# Reshaping a nanobody against a small bacterial domain

Our target was a gamma-butyrobetaine hydroxylase-like N-terminal domain-containing protein from an Acidobacteriota bacterium. The site lay mostly on beta strands, with a few loop residues alongside.

Target sequence: MKPARIEIFPSGELGIVWEDGHESFYPGKDLRCQCRCALCVDEATGRKILDDARVPGDVRPARADPVGNYGINIAFSDGHSTGIYANRWLREHCPCGGPH

Starting nanobody: DVQLVESGGGLVQAGGSLRLSCAASGFSFSNYAMYWGRQAPGKGREWVSGIMPKGGHTAYASSVKGRFTISRDNAKNTLYLQMNNLKPEDTALYYCVKEKSDGSYLGSLDEDLYYWGQGTQVTVSS

The predicted pose of the binder on its target:
Amino acid sequence: MKPARIEIFPSGELGIVWEDGHESFYPGKDLRCQCRCALCVDEATGRKILDDARVPGDVRPARADPVGNYGINIAFSDGHSTGIYANRWLREHCPCGGPH
Amino acid sequence: DVQLVESGGGLVQAGGSLRLSCAASGFSFSNYAMYWGRQAPGKGREWVSGIMPKGGHTAYASSVKGRFTISRDNAKNTLYLQMNNLKPEDTALYYCVKEKSDGSYLGSLDEDLYYWGQGTQVTVSS
């Protein structure tokens, strides 16, 4: 399932409208703290390197760019821009609490 | 041509209520997030509220949360802002706002990347 539109709200949320019409709305700090890039997670062990307490409370998405047909690169207001979020991961982790 | 026409402003005493409307045309309204912005006298423009295309998710500036409610009627191509418990600091020109880009990669807060309507004046007297 692919995003049809990506929205960044000035209040710090990332919105996704999916091709099937479903809408997801993610707090920016939650996305930032769940980044799986090599700066945030040790690739060899899978252990989280990122300390959530060091992430600014007001961190927000600043830019979101599609990567291939499989994901979104999200750049954050804290300068972190190396995270690629798979479309499947984003859909499965939609905060709505329902089936996807 | 994108057109955003706001209405419903006026003079109201503190504690009062107003409902703003924005009639939208020139684009597929139901496919886009929509926003309200405002500009107080002598100040820059500020974001007030936003709503996802289907209306299921909304967000608010901290100064208006709990008092203002954004909504939309996609069958009528109309955006709304219900403003309750108005305060003198809410006095401003209120704008209906739409992002210019059709792409999925847009994530800028730059005012120049948005269409802004002509605005409707809200004046709150103490």

Every structure and outcome here was computed, and nothing was measured. Numbering ran sequentially along each chain, with no antibody scheme.

At the start, the binder's first recognition loop, CDR1, met target Arg5, Glu7 and Phe9. CDR2 covered a patch around target Phe9, Glu23 and Phe25, while CDR3 reached Arg5, Pro10 and Pro66. A script made each candidate from the best design so far, which we will call the reference.

## 1. Positions 57 and 106

Glutamine in place of His57, with proline in place of Leu106, was likely an improvement. Gln57 kept the contact with target Phe25 but let go of Glu23. In CDR3, leucine had only grazed target Ile6 and Ala64, whereas proline rested against Arg63 and Asp65 and may have steadied the loop. Binder Tyr35 also gained a hydrogen bond to the target's Ile8 backbone. Neither change could be credited alone, and both went forward.

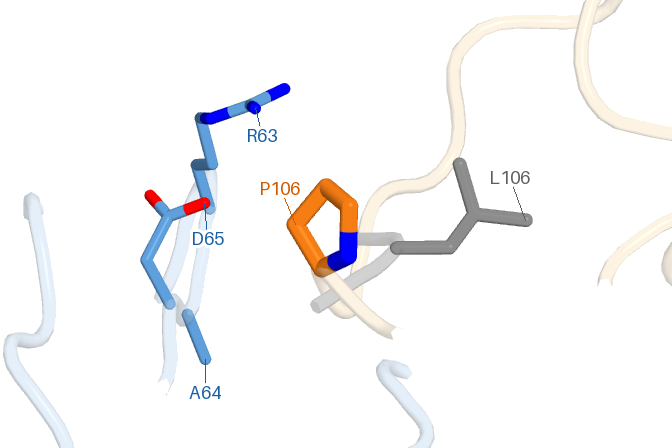
Proline in place of Leu106 beside target Arg63, Ala64 and Asp65, with the old side chain gray, the new one orange and the target blue. These views use one predicted model apiece and draw its polar contacts as dashes; the discussion ignores those that don't recur across predictions.

## 2. Position 54

The variant with asparagine in place of Lys54 looked like a worse binder than the reference in the prediction. The shorter CDR2 side chain added a hydrogen bond to target Glu23 but lost lysine's bond to the Gly21 backbone, suggesting that reach mattered. Binder Tyr35 also lost its new bond.

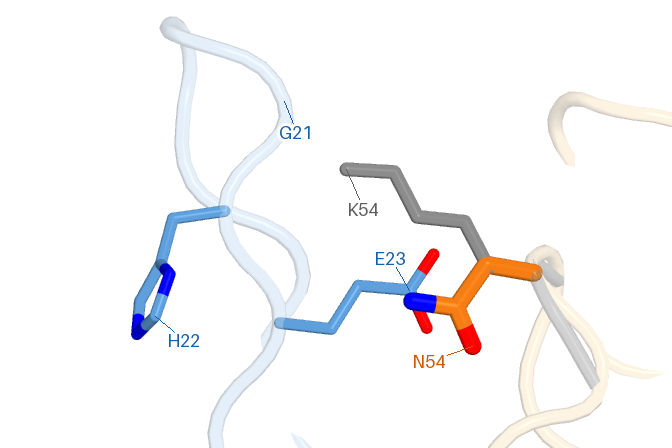
Asparagine in place of Lys54, near target Gly21, His22 and Glu23.

## 3. Positions 59 and 99

Next came arginine in place of both Ala59 and Glu99, and the predicted call was no real effect on binding. Arg59 kept alanine's contact with target Phe9, reached Phe25 and formed a salt bridge with Glu13. Arg99 turned a like-charge encounter with target Glu7 into another salt bridge. Why this attractive chemistry brought no gain was unclear, and the reference stayed.

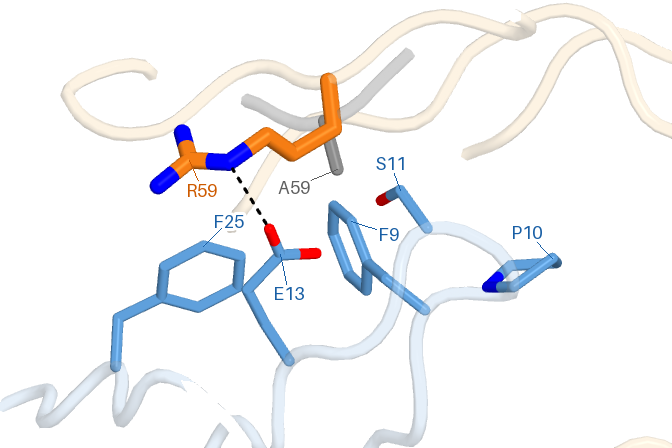
Arginine in place of Ala59, near target Phe9, Glu13 and Phe25.

## 4. Position 108

In terms of predicted binding, threonine in place of Ser108 was a step backward. Serine had brushed target Ile8 and Ala62, while threonine made no lasting contact. Its extra methyl group may have suited the loop poorly, though such faint contacts explained little.

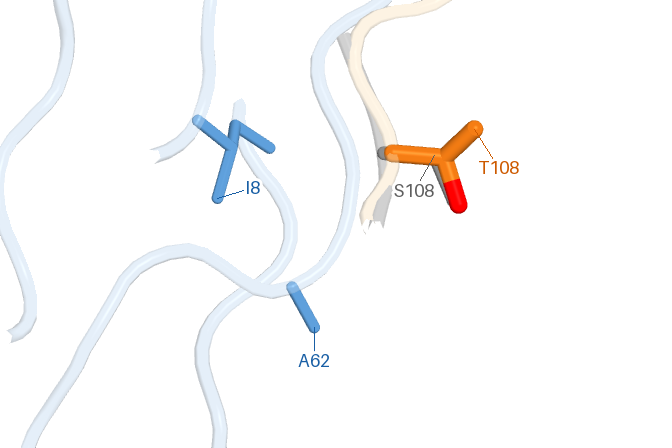
Threonine in place of Ser108, with target Ile8 and Ala62.

## 5. Position 109

Tyrosine in place of Leu109 was likely a setback. Leucine had nestled against target Ile8 and Phe9, but the larger ring found no stable partner, perhaps because it did not fit. Farther away, binder Lys54 lost its bond to target Gly21.

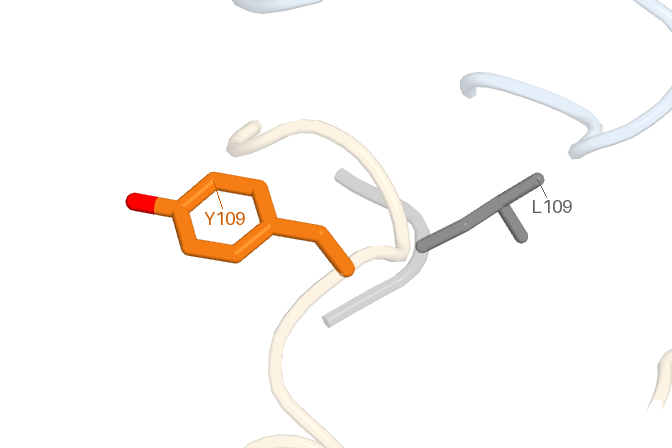
Tyrosine in place of Leu109, with the old binder laid onto the new pose and no target residue close enough to draw.

## 6. Position 107

With threonine in place of Gly107, the modelled nanobody looked like a worse binder than the reference. Glycine had made a backbone-to-backbone hydrogen bond with target Ala64. Threonine bonded to the Ile6 backbone instead, so its hydroxyl may have drawn CDR3 into a less favorable position.

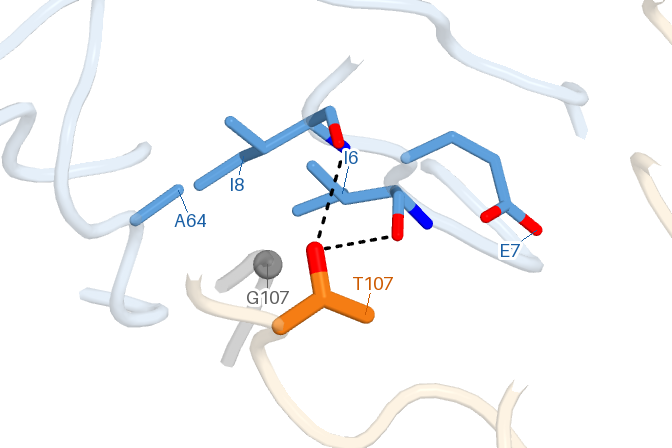
Threonine in place of Gly107, among target Ile6, Glu7, Ile8 and Ala64.

## 7. Positions 99 and 108

For leucine in place of Glu99 and aspartate in place of Ser108, the predicted call was reduced binding. Leucine removed the like charge near target Glu7 but only skimmed that residue and Ile6. Aspartate lost serine's light contacts, and binder Pro106 left target Arg63 and Asp65. Any relief from repulsion was apparently outweighed.

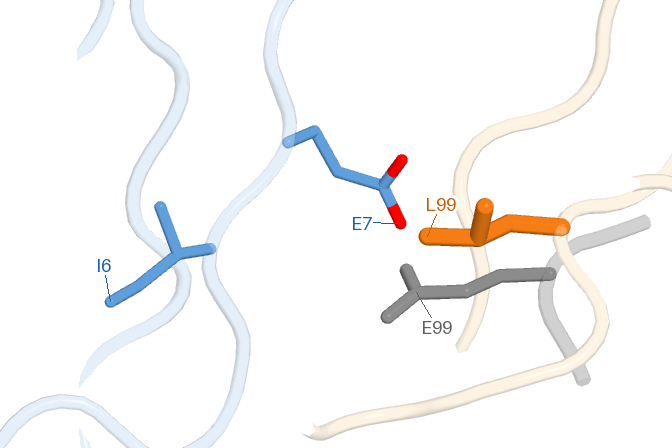
Leucine in place of Glu99, near target Ile6 and Glu7.

## 8. Positions 35, 59, 107 and 108

This candidate put glutamine in place of Tyr35, valine in place of Ala59, tryptophan in place of Gly107 and lysine in place of Ser108. In computed binding, it was a step backward. Gln35 still held target Glu7 and Phe9 but missed the Ile8 backbone, while Val59 added contacts with Glu13 and Phe25. Trp107 traded the bond with target Ala64 for glancing contacts, and Lys108 found no steady partner. A loosened CDR3 was one plausible cause.

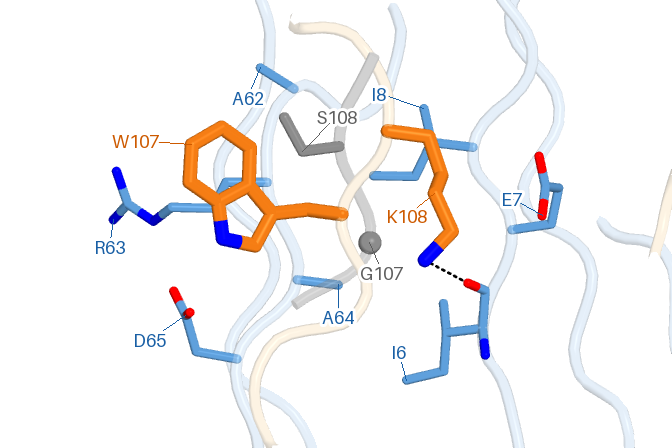
Tryptophan in place of Gly107 and lysine in place of Ser108, with target Ile6 to Ile8 and Ala62 to Asp65.

## 9. Positions 50, 52, 105 and 106

Proline in place of Gly50, valine in place of Met52, isoleucine in place of Tyr105 and phenylalanine in place of Pro106 were together likely a large setback. In the reference, Met52 had spanned target Phe9, Gly15, Glu23 and Phe25, while Tyr105 and Pro106 had covered Pro66, Arg63 and Asp65. The new complex could not be modelled reliably, leaving no contacts to show which change did the harm.

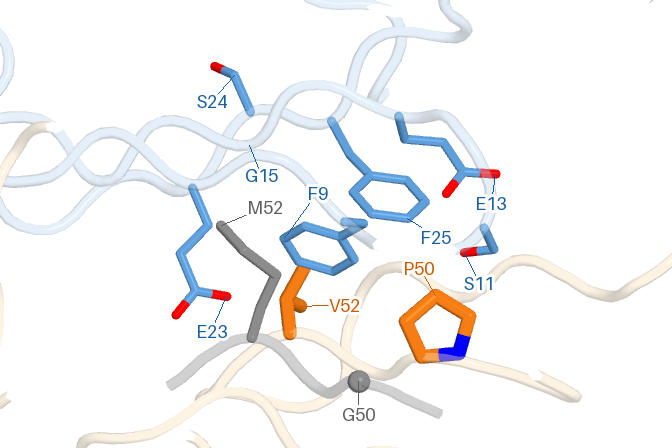
Valine in place of Met52 and proline in place of Gly50, with target Phe9, Gly15, Glu23 and Phe25.

## 10. Positions 31, 59, 99 and 104

Here we had glycine in place of Asn31, arginine in place of both Ala59 and Glu99, and alanine in place of Ser104. In the prediction, this variant looked like a better binder than the reference, and all four changes went forward.

The arginines again bridged to target Glu13 and Glu7, and Arg99 also bonded to the Ile6 backbone. Gly31 used its backbone to bond to target Arg5, which asparagine had hardly touched. Where serine had made no steady contact, Ala104 lay against target Pro3 and Ala4 and paired backbones with Ala4 and Ile6.

Because the arginines alone had been neutral, the gain probably needed one or both of the smaller residues. Binder Tyr35 lost its bond to target Ile8 here too, so that bond appeared dispensable.

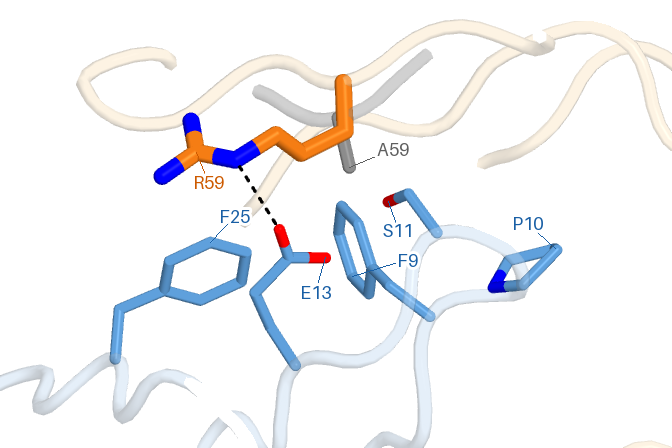
Arginine in place of Ala59, beside target Phe9, Ser11, Glu13 and Phe25.

## 11. Position 110

We then looked at glutamate in place of Asp110, which was predicted to do essentially nothing to binding. Neither acid engaged the target consistently, and the charge was unchanged. The reference kept aspartate.

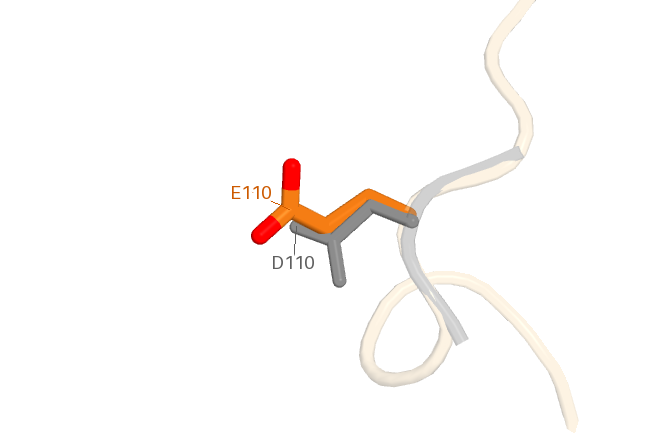
Glutamate in place of Asp110, with no target residue near enough to show.

## 12. Positions 59 and 109

For predicted binding, histidine in place of Arg59 with serine in place of Leu109 was a large step backward. Histidine kept arginine's neighbors and hydrogen-bonded to target Ser11, but gave up the Glu13 salt bridge. Small, polar serine abandoned leucine's contacts with target Ile8 and Pro10. Binder Arg99 also lost its bridge to Glu7, so both charge pairing and hydrophobic contact may have contributed.

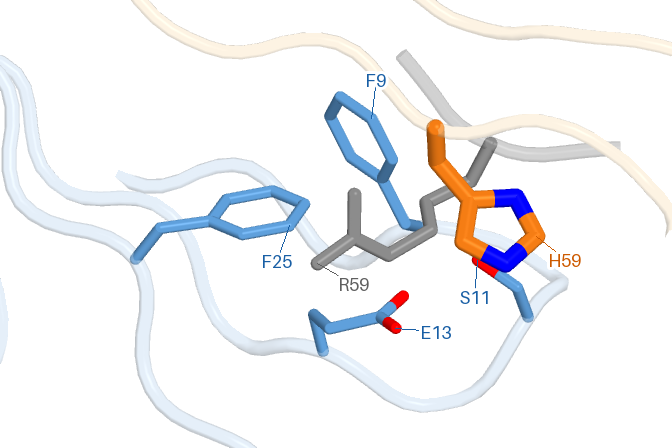
Histidine in place of Arg59, beside target Phe9, Ser11, Glu13 and Phe25.

## 13. Position 107

Valine in place of Gly107 was likely an improvement, and it joined the reference. Valine preserved the backbone bond with target Ala64 while settling against Ile6, Glu7, Ile8 and Ala64. Nearby, binder Ser108 gained contact with target Arg63, although Ala104 lost its backbone bond to Ile6.

Recall that threonine, almost the same shape, had lost the Ala64 bond. A purely nonpolar side chain probably suited this patch better, though the two were tried on different references.

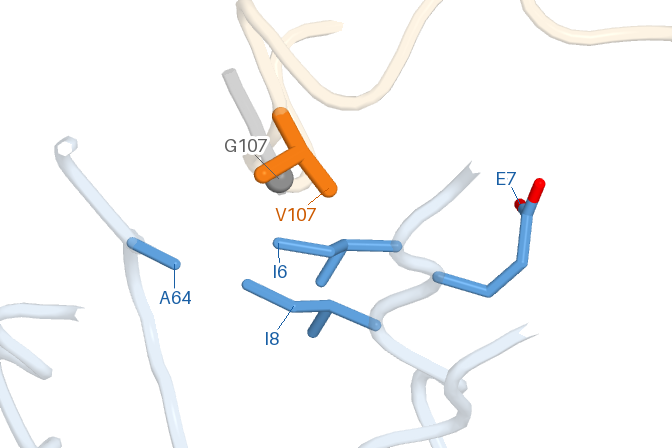
Valine in place of Gly107, among target Ile6, Glu7, Ile8 and Ala64.

## 14. Positions 31, 104, 105 and 107

This variant carried glutamate in place of Gly31, tyrosine in place of Ala104, valine in place of Tyr105 and methionine in place of Val107. As modelled, it looked like a far worse binder than the reference. Glu31 exchanged a backbone bond to target Arg5 for a salt bridge, but Tyr104 lost the pairing with Ala4. Val105 only grazed the target, where tyrosine had covered Ile6 and Ala64 through Pro66. Met107 paired with target Ala62 instead of Ala64, suggesting that CDR3 had slipped along the strand.

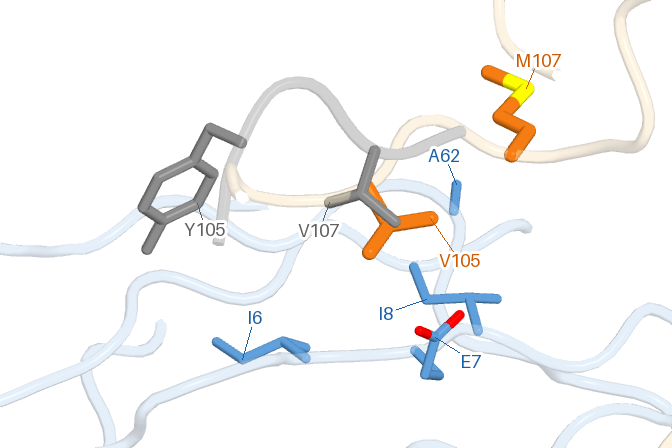
Methionine in place of Val107 and valine in place of Tyr105, near target Ile6, Glu7, Ile8 and Ala62, with the old binder laid onto the new pose.

## 15. Position 50

Then came phenylalanine in place of Gly50, and the predicted call was weaker binding. Glycine had scarcely reached target Phe9, while the ring pressed against both Phe9 and Phe25. Binder Arg59 lost contact with target Ser11, hinting at crowding, but the contacts did not settle the cause.

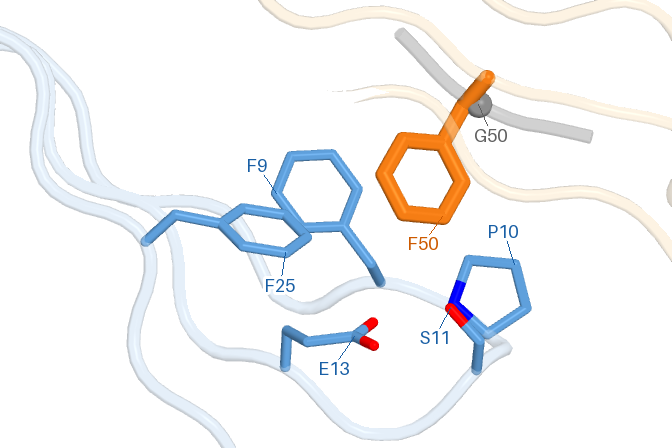
Phenylalanine in place of Gly50, near target Phe9, Ser11 and Phe25.

## 16. Position 102

In terms of expected binding, glutamine in place of Asp102 was neither a gain nor a loss. Both residues bonded to target Arg5 through their own backbone, which probably made the side chain matter little. The reference stayed.

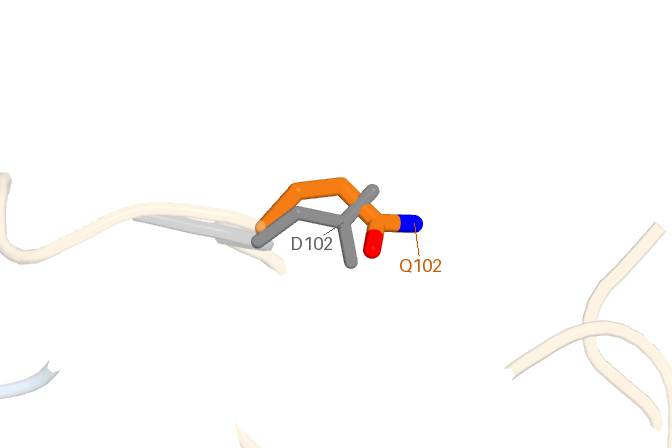
Glutamine in place of Asp102, with no target residue close enough to draw.

## What the target asked of a binder

The best design was candidate 13, predicted to be far better than the start. It carried Gly31, Gln57, Arg59, Arg99, Ala104, Pro106 and Val107.

Final nanobody: DVQLVESGGGLVQAGGSLRLSCAASGFSFSGYAMYWGRQAPGKGREWVSGIMPKGGQTRYASSVKGRFTISRDNAKNTLYLQMNNLKPEDTALYYCVKRKSDGAYPVSLDEDLYYWGQGTQVTVSS

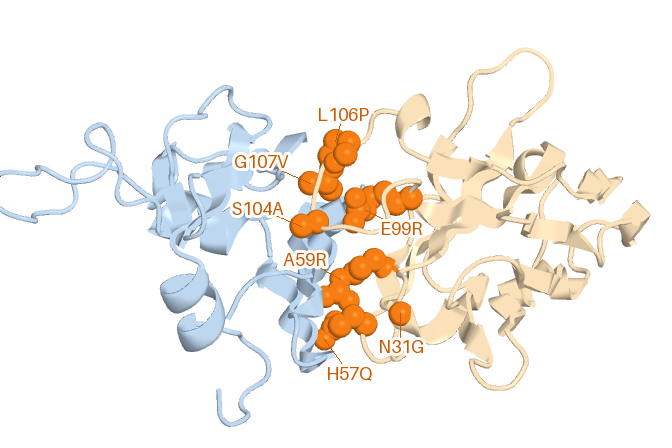
The whole final complex, with the target pale blue, the binder pale orange and side chains that differ from the start as orange spheres.

The predictions favored a CDR3 that paired its backbone with the target's, through a small residue at binder position 104 against Ala4 and a compact nonpolar one at 107 against Ala64. Around these, the broad ring of Tyr105 and the aliphatic Leu109 covered target Ile6, Ile8, Pro10 and Pro66.

In the favored design, CDR1 held target Arg5 and Glu7, flexible Met52 lay across target Phe9 and Phe25, and long Lys54 reached the target's Gly21 backbone. Arginines at binder positions 59 and 99 matched target Glu13 and Glu7, though they came out ahead only alongside other changes.

The predictions disfavored aromatic bulk at binder positions 50 and 109, asparagine at 54, threonine at 108, and every candidate seen to break the backbone bond with target Ala64. Extra contacts or salt bridges alone did not guarantee better predicted binding.